Biochemist: The target is glutamine--fructose-6-phosphate aminotransferase (GlmS) from Sulfurisphaera tokodaii: VIEEIKNAERVIVIGAGTSYHAGLYFSIELNRLGINSLPVIASEYYNVRSKKGDLVFAISQSGETIDVLQGIRMMRNSGAKIISLTNVIESAIARESDYKIYMRAGPEIGVAATKTFTTQLASILFILSVLKKENLKKMEK

The starting antibody Fv, with heavy (HC) and light (LC) chains each numbered sequentially: VH: QLQLQESGPGLVKPSETLTLTCTVSGGSISSYTYYWVWIRQPPGKGLEWIGHIYYRGRTNYNPSLKSRVTVSVDTSKNQFSLKLNSVAATDTALYYCARTDKGNSGVAFDIWGQGTLVTVSS VL: QSALTQPASVSGSPGQSITISCTGTSSDVGSYDLVSWYQQHPGKAPELMIYKVSNRPSGVSDRFSGSKSGNTASLTISGLQAEDEADYYCSSYAGSYTWVFGGGTKLTVL

Predicted structure:
Amino acid sequence: VIEEIKNAERVIVIGAGTSYHAGLYFSIELNRLGINSLPVIASEYYNVRSKKGDLVFAISQSGETIDVLQGIRMMRNSGAKIISLTNVIESAIARESDYKIYMRAGPEIGVAATKTFTTQLASILFILSVLKKENLKKMEK
Amino acid sequence: QLQLQESGPGLVKPSETLTLTCTVSGGSISSYTYYWVWIRQPPGKGLEWIGHIYYRGRTNYNPSLKSRVTVSVDTSKNQFSLKLNSVAATDTALYYCARTDKGNSGVAFDIWGQGTLVTVSS
Amino acid sequence: QSALTQPASVSGSPGQSITISCTGTSSDVGSYDLVSWYQQHPGKAPELMIYKVSNRPSGVSDRFSGSKSGNTASLTISGLQAEDEADYYCSSYAGSYTWVFGGGTKLTVL
Repeated sequence: VIEEIKNAERVIVIGAGTSYHAGLYFSIELNRLGINSLPVIASEYYNVRSKKGDLVFAISQSGETIDVLQGIRMMRNSGAKIISLTNVIESAIARESDYKIYMRAGPEIGVAATKTFTTQLASILFILSVLKKENLKKMEK
Repeated sequence: QLQLQESGPGLVKPSETLTLTCTVSGGSISSYTYYWVWIRQPPGKGLEWIGHIYYRGRTNYNPSLKSRVTVSVDTSKNQFSLKLNSVAATDTALYYCARTDKGNSGVAFDIWGQGTLVTVSS
Repeated sequence: QSALTQPASVSGSPGQSITISCTGTSSDVGSYDLVSWYQQHPGKAPELMIYKVSNRPSGVSDRFSGSKSGNTASLTISGLQAEDEADYYCSSYAGSYTWVFGGGTKLTVL
């Protein structure tokens, strides 16, 4: 997953509702790291032209968000690769993704609030921390 | 307390065009969260999904009706409409407008209008 | 017109539990956890009872429960009451922004 993000020509981040806001944060931080990124409201996916070299980061806790599902189908047909961030193994979005990240896979957070946004942010922060560590190694040379 | 109300003619002649309007009250039609839906029910029969519209204009239709159906939205009037061309007796039904909450309800039809009967007869 | 198969009728006595089946295909019920159930009393619009296979909207009795196995979804009504007498429809997302309904099941409370 990290190598796919680093090698992508553009990281398209798609989500609906609070997942869009988590994706917006991710996209902003990716751009600060020098990784070209575009946040997309899932219901507006049809306004985005994707191409080979794009990586689509799809955020859906249920894995059944139909605007996200249809968006990744369109973008995959245009040559993009798909990473999903979901909470449900074998969901529709997960099954149609090239790479899968499950929010419950790690010993995430003991926070009493299990809101979707908090869990999504924790996963995003972990990915960003790994990317930042990779950048520091580069700078040491 | 969002409510949906169908309006339009109760009688349409064969081969003519059926036009129905759904008025949304108690909330805004302009939302990233919802689809605005048409469903029909022939007398004594089951439900048939016709199609829906997203408030910015994107539509999807039942493949069996796609050649004859158009759904449109007028956000300034808080309304959406159904047009069904070349009607026949088999188009006689109760017509409902409904809402799909594509976020929380997982694309279920969570709010329905009362329905309006349309009879196709010469 | 119905893409999903439901029994035409079911019956039960007050206090009993009944189950209504909804059988689709691998392209709808089998592919998505997006099955919903609707109750329709005579002369009334349908009312959402279950969404996303097993979730109840606010205000729907916990006597109503839903499940799915393979291509078949089920609605179970426990503690059957006279007011449960109605028509019940299942619906499933079928991909490509398309929905399908079952043919409906008439529930009679004896």

Structural biologist: Every structure and binding effect here is a prediction, not an experimental finding.

Biochemist: How would HC Asn104 to Ser change the interaction with the target?

Structural biologist: It likely wouldn't change predicted binding, so the start remains the working design. In CDR-H3, asparagine has no steady contact, and serine only grazes target Ser62. Contacts shuffle elsewhere without net benefit.

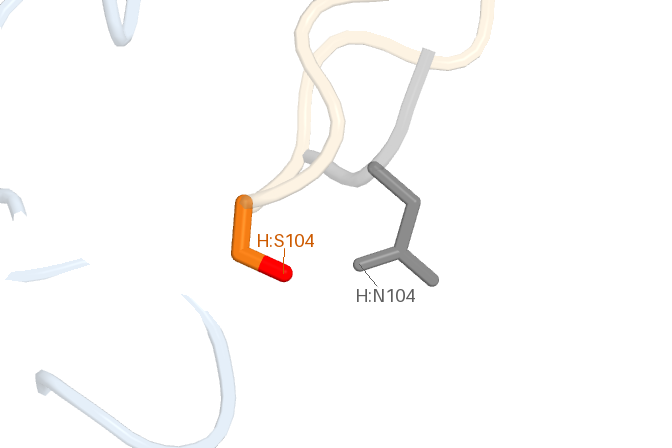
HC Asn104 to Ser, with the old side chain gray and the new orange; target residues, blue in close-ups, are too distant to appear here. Dashes in these pictures mark polar contacts in a single prediction; the text counts only contacts that most of the models share.

Biochemist: How would binding shift with HC Arg58 to Ile?

Structural biologist: No shift is predicted, so arginine stays. Isoleucine in CDR-H2 still rests against target Tyr46 but loses the hydrogen bond to Tyr45. New hydrogen bonds from HC Asn104 may compensate.

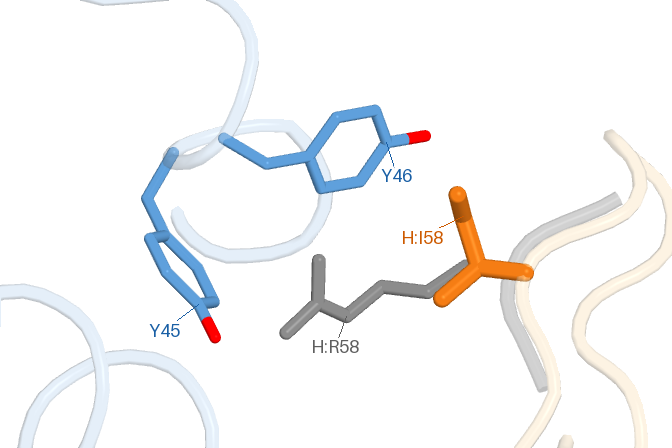
HC Arg58 to Ile, beside target Tyr45 and Tyr46.

Biochemist: Is LC Leu34 to Tyr good or bad news for binding?

Structural biologist: Very bad: predicted binding falls sharply, and leucine stays. This CDR-L1 leucine lies against target Glu64. The tyrosine variant can't be placed reliably, so crowding by the larger ring is only a guess.

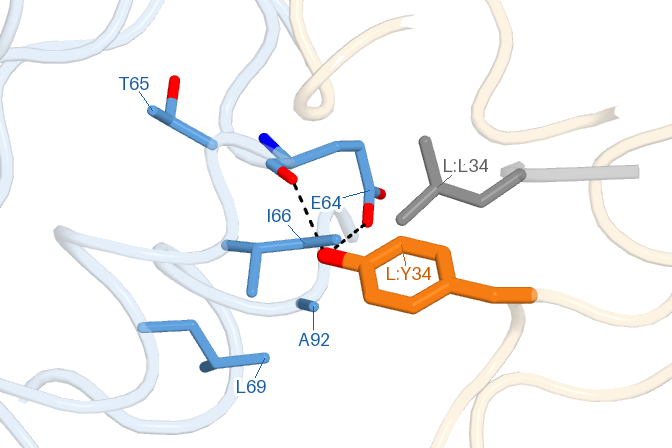
LC Leu34 to Tyr, with target Glu64, Thr65, Ile66, Leu69 and Ala92.

Biochemist: How would HC Asn104 to Asp change the interaction?

Structural biologist: It is predicted to strengthen it slightly, and the mutation joins the working design. Where asparagine had no steady partner, aspartate hydrogen-bonds to target Ser19, Ser60, Thr65 and the Gln61 backbone. A carboxylate is a strong acceptor, which probably suits this cluster of hydroxyls.

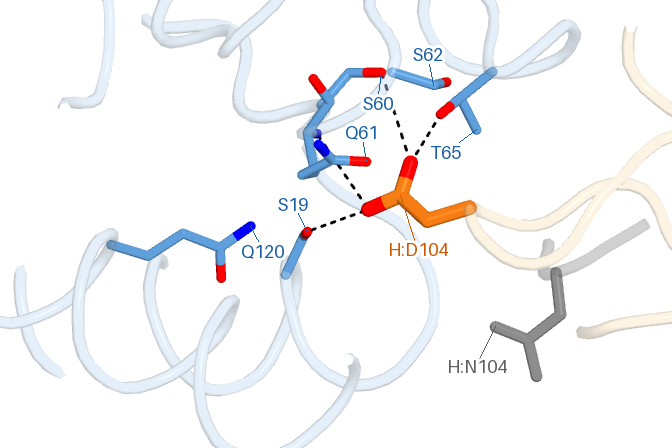
HC Asn104 to Asp, with target Ser19, Ser60, Gln61 and Thr65.

Biochemist: How would binding shift if the working design took on HC Gly103 to Asn?

Structural biologist: Modelled binding holds level, so glycine stays. In CDR-H3, glycine skims target Ala16 and Thr65, while asparagine skims Ala16 and Gly17. The added amide finds no firm partner.

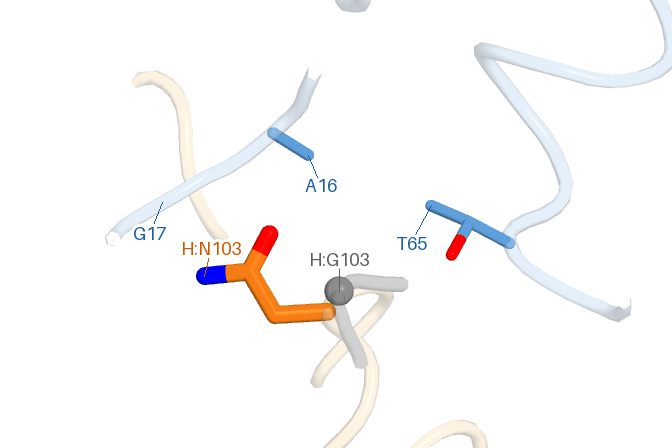
HC Gly103 to Asn, near target Ala16, Gly17 and Thr65.

Biochemist: Is LC Asp33 to Ser good or bad news?

Structural biologist: Neutral, by prediction, so it isn't kept. Serine in CDR-L1 preserves the packing and backbone hydrogen bond with target Glu64 while removing a negative charge beside it. Losses elsewhere, including the hydrogen bond from HC Tyr35 to target Asp67, may offset that relief.

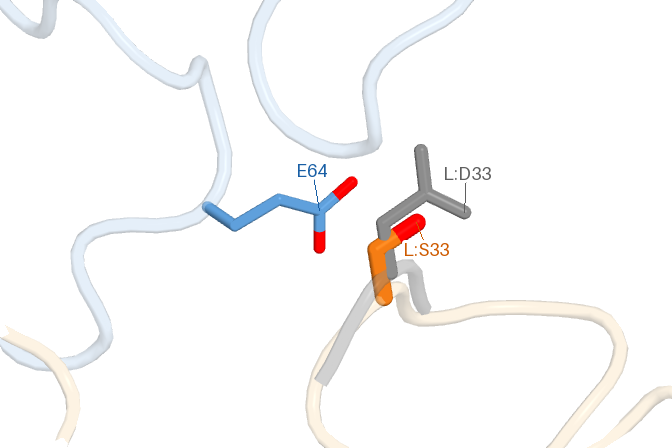
LC Asp33 to Ser, beside target Glu64.

Biochemist: What would HC Asp104 to Leu do to the interaction?

Structural biologist: It is expected to weaken it, so aspartate stays. Leucine touches target Ala113 but gives up the hydrogen bonds to Ser19, Ser60, Gln61 and Thr65. A hydrocarbon side chain probably leaves those polar groups unsatisfied.

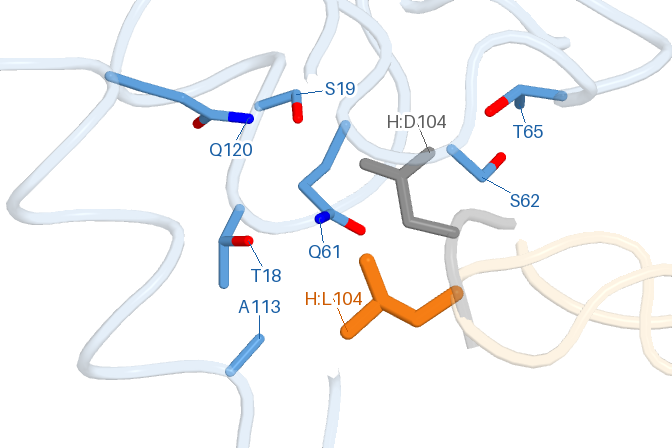
HC Asp104 to Leu, with target Ser19, Gln61, Thr65 and Ala113.

Biochemist: How would binding shift with LC Asp33 to Asn?

Structural biologist: Predicted binding strengthens, and the mutation is carried forward. Asparagine keeps the packing and backbone hydrogen bond with target Glu64 without the charge repulsion. Serine also removed the charge and gained nothing, so retaining aspartate's size and shape may matter too.

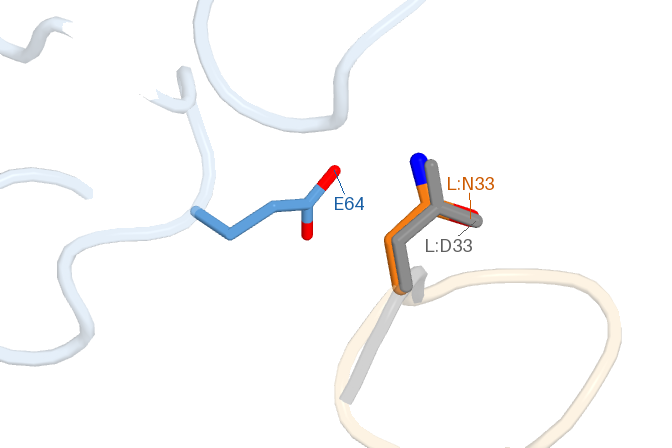
LC Asp33 to Asn, beside target Glu64.

Biochemist: What's the news for binding with LC Ser96 to Tyr?

Structural biologist: Neutral in the predictions, so serine stays this round. Either residue at this CDR-L3 position merely brushes target Gln70, so the ring seems to add little useful surface.

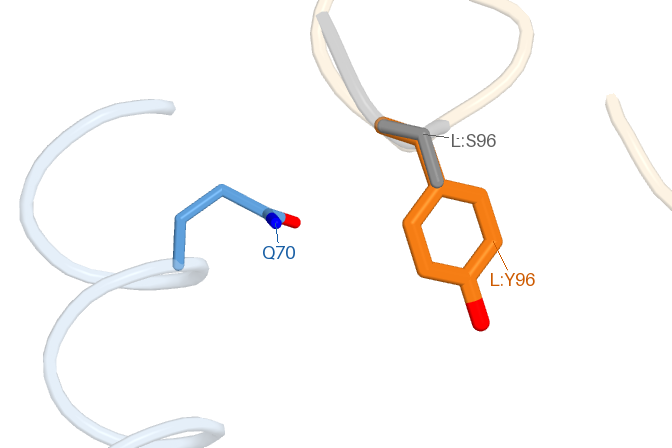
LC Ser96 to Tyr, near target Gln70.

Biochemist: How would LC Tyr97 to Ile change the interaction?

Structural biologist: It would probably weaken it, though the prediction is uncertain, and tyrosine stays. This CDR-L3 tyrosine lies against target Ile66 and Gln70 and hydrogen-bonds to Asp67. Isoleucine keeps only the Gln70 contact, presumably lacking both the reach and the hydroxyl.

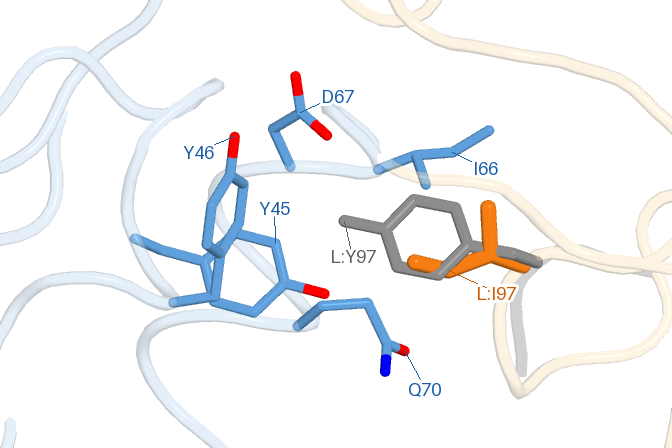
LC Tyr97 to Ile, with target Tyr45, Tyr46, Ile66, Asp67 and Gln70.

Biochemist: How would binding shift if the binder took on HC Lys102 to Tyr?

Structural biologist: It is predicted to strengthen, and tyrosine enters the working design. The CDR-H3 lysine rests against target Asp67 and forms a salt bridge with it. Tyrosine instead leans on Ile66, with a backbone-to-backbone hydrogen bond to Asp67. Covering that hydrophobic side chain may be worth more than the salt bridge. New hydrogen bonds from the HC Tyr32 backbone to target Ser43 and from LC Tyr97 to target Tyr45 could also help.

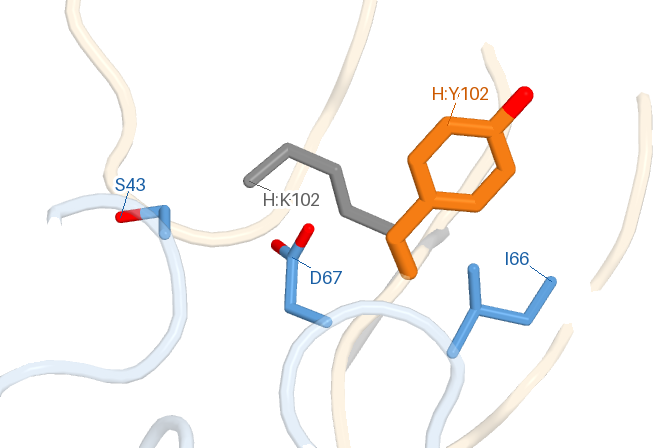
HC Lys102 to Tyr, with target Ser43, Ile66 and Asp67.

Biochemist: Is LC Ser96 to Ala good or bad news?

Structural biologist: Neither: computed binding is about the same, and serine stays. Serine grazes target Gln70 and Arg73, alanine only Gln70. With tyrosine also neutral, this position looks peripheral.

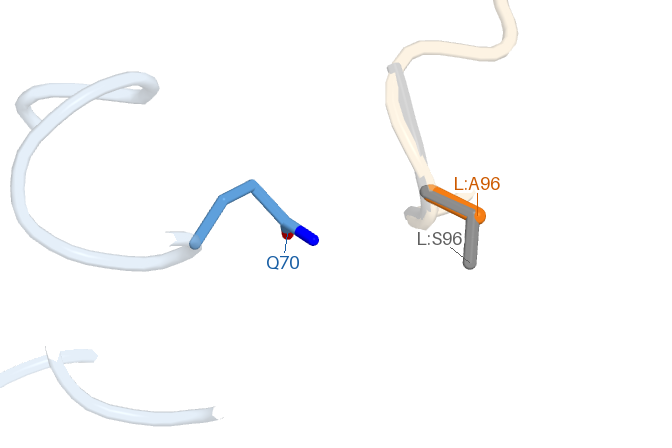
LC Ser96 to Ala, near target Gln70.

Biochemist: How would LC Tyr32 to Gly change the interaction?

Structural biologist: It is predicted to weaken it greatly, so tyrosine stays. This CDR-L1 residue nestles against target Leu69, Arg73 and Ala92 and hydrogen-bonds to Arg73. Losing the side chain plausibly removes an anchor, but the glycine variant's placement is too uncertain to describe its contacts.

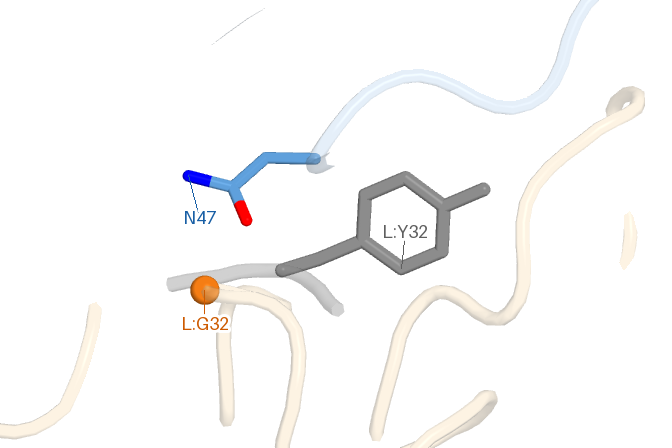
LC Tyr32 to Gly, with target Asn47 and the old binder overlaid on the new pose.

Biochemist: How would binding shift with LC Tyr32 to Trp?

Structural biologist: Modelled binding weakens, so tyrosine stays again. Tryptophan still meets target Leu69 and Ala92 but loses both the packing and the hydrogen bond with Arg73, and other LC hydrogen bonds disappear too. An aromatic ring alone apparently isn't enough.

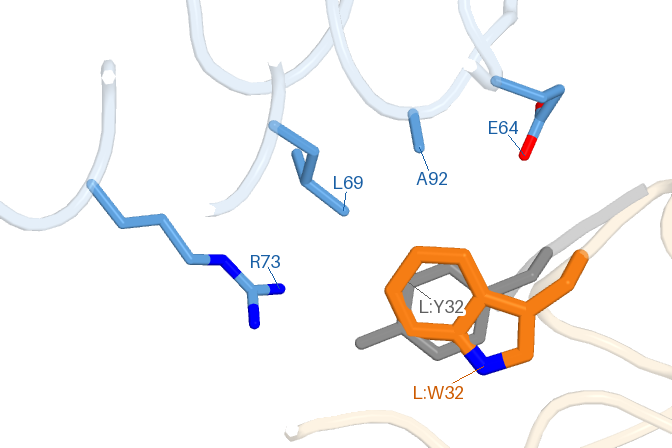
LC Tyr32 to Trp, with target Glu64, Leu69, Arg73 and Ala92.

Biochemist: Which design comes out best overall?

Structural biologist: The one combining HC Asn104 to Asp, LC Asp33 to Asn and HC Lys102 to Tyr, which is predicted to bind far better than the start: VH: QLQLQESGPGLVKPSETLTLTCTVSGGSISSYTYYWVWIRQPPGKGLEWIGHIYYRGRTNYNPSLKSRVTVSVDTSKNQFSLKLNSVAATDTALYYCARTDYGDSGVAFDIWGQGTLVTVSS VL: QSALTQPASVSGSPGQSITISCTGTSSDVGSYNLVSWYQQHPGKAPELMIYKVSNRPSGVSDRFSGSKSGNTASLTISGLQAEDEADYYCSSYAGSYTWVFGGGTKLTVL

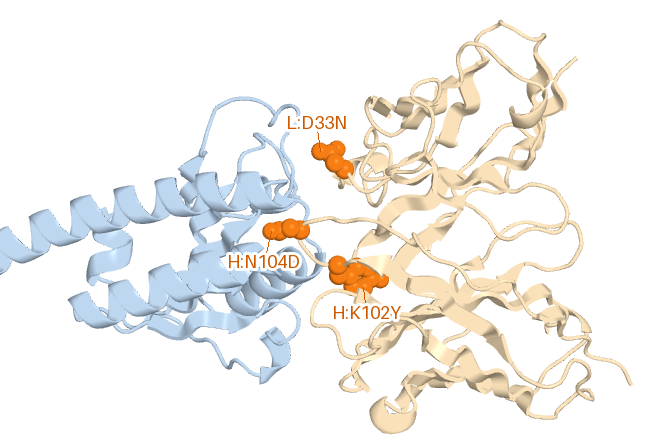
The final complex, with the target pale blue, the binder pale orange and the side chains that differ from the start as orange spheres.

Biochemist: So what does this target want from a binder?

Structural biologist: The predictions favor aromatic and hydrophobic side chains around target Ile66, supplied by HC Tyr102 and LC Leu34, Tyr93, Tyr97 and Trp99. They favor tyrosine where packing and hydrogen bonding go together, clearly at LC 32 and probably at LC 97.

The polar patches appear to suit aspartate at HC 104, facing target Ser19 and Thr65, and a neutral amide at LC 33, beside target Glu64. HC Tyr54 and Arg56 engage target Glu44, and HC Tyr35 engages target Asp67, though no round tests them. The mutations tried at HC 58, HC 103 and LC 96 make little predicted difference.

The predictions argue against tyrosine at LC 34, a greasy leucine at HC 104, and trading LC Tyr32 for either glycine or the larger tryptophan.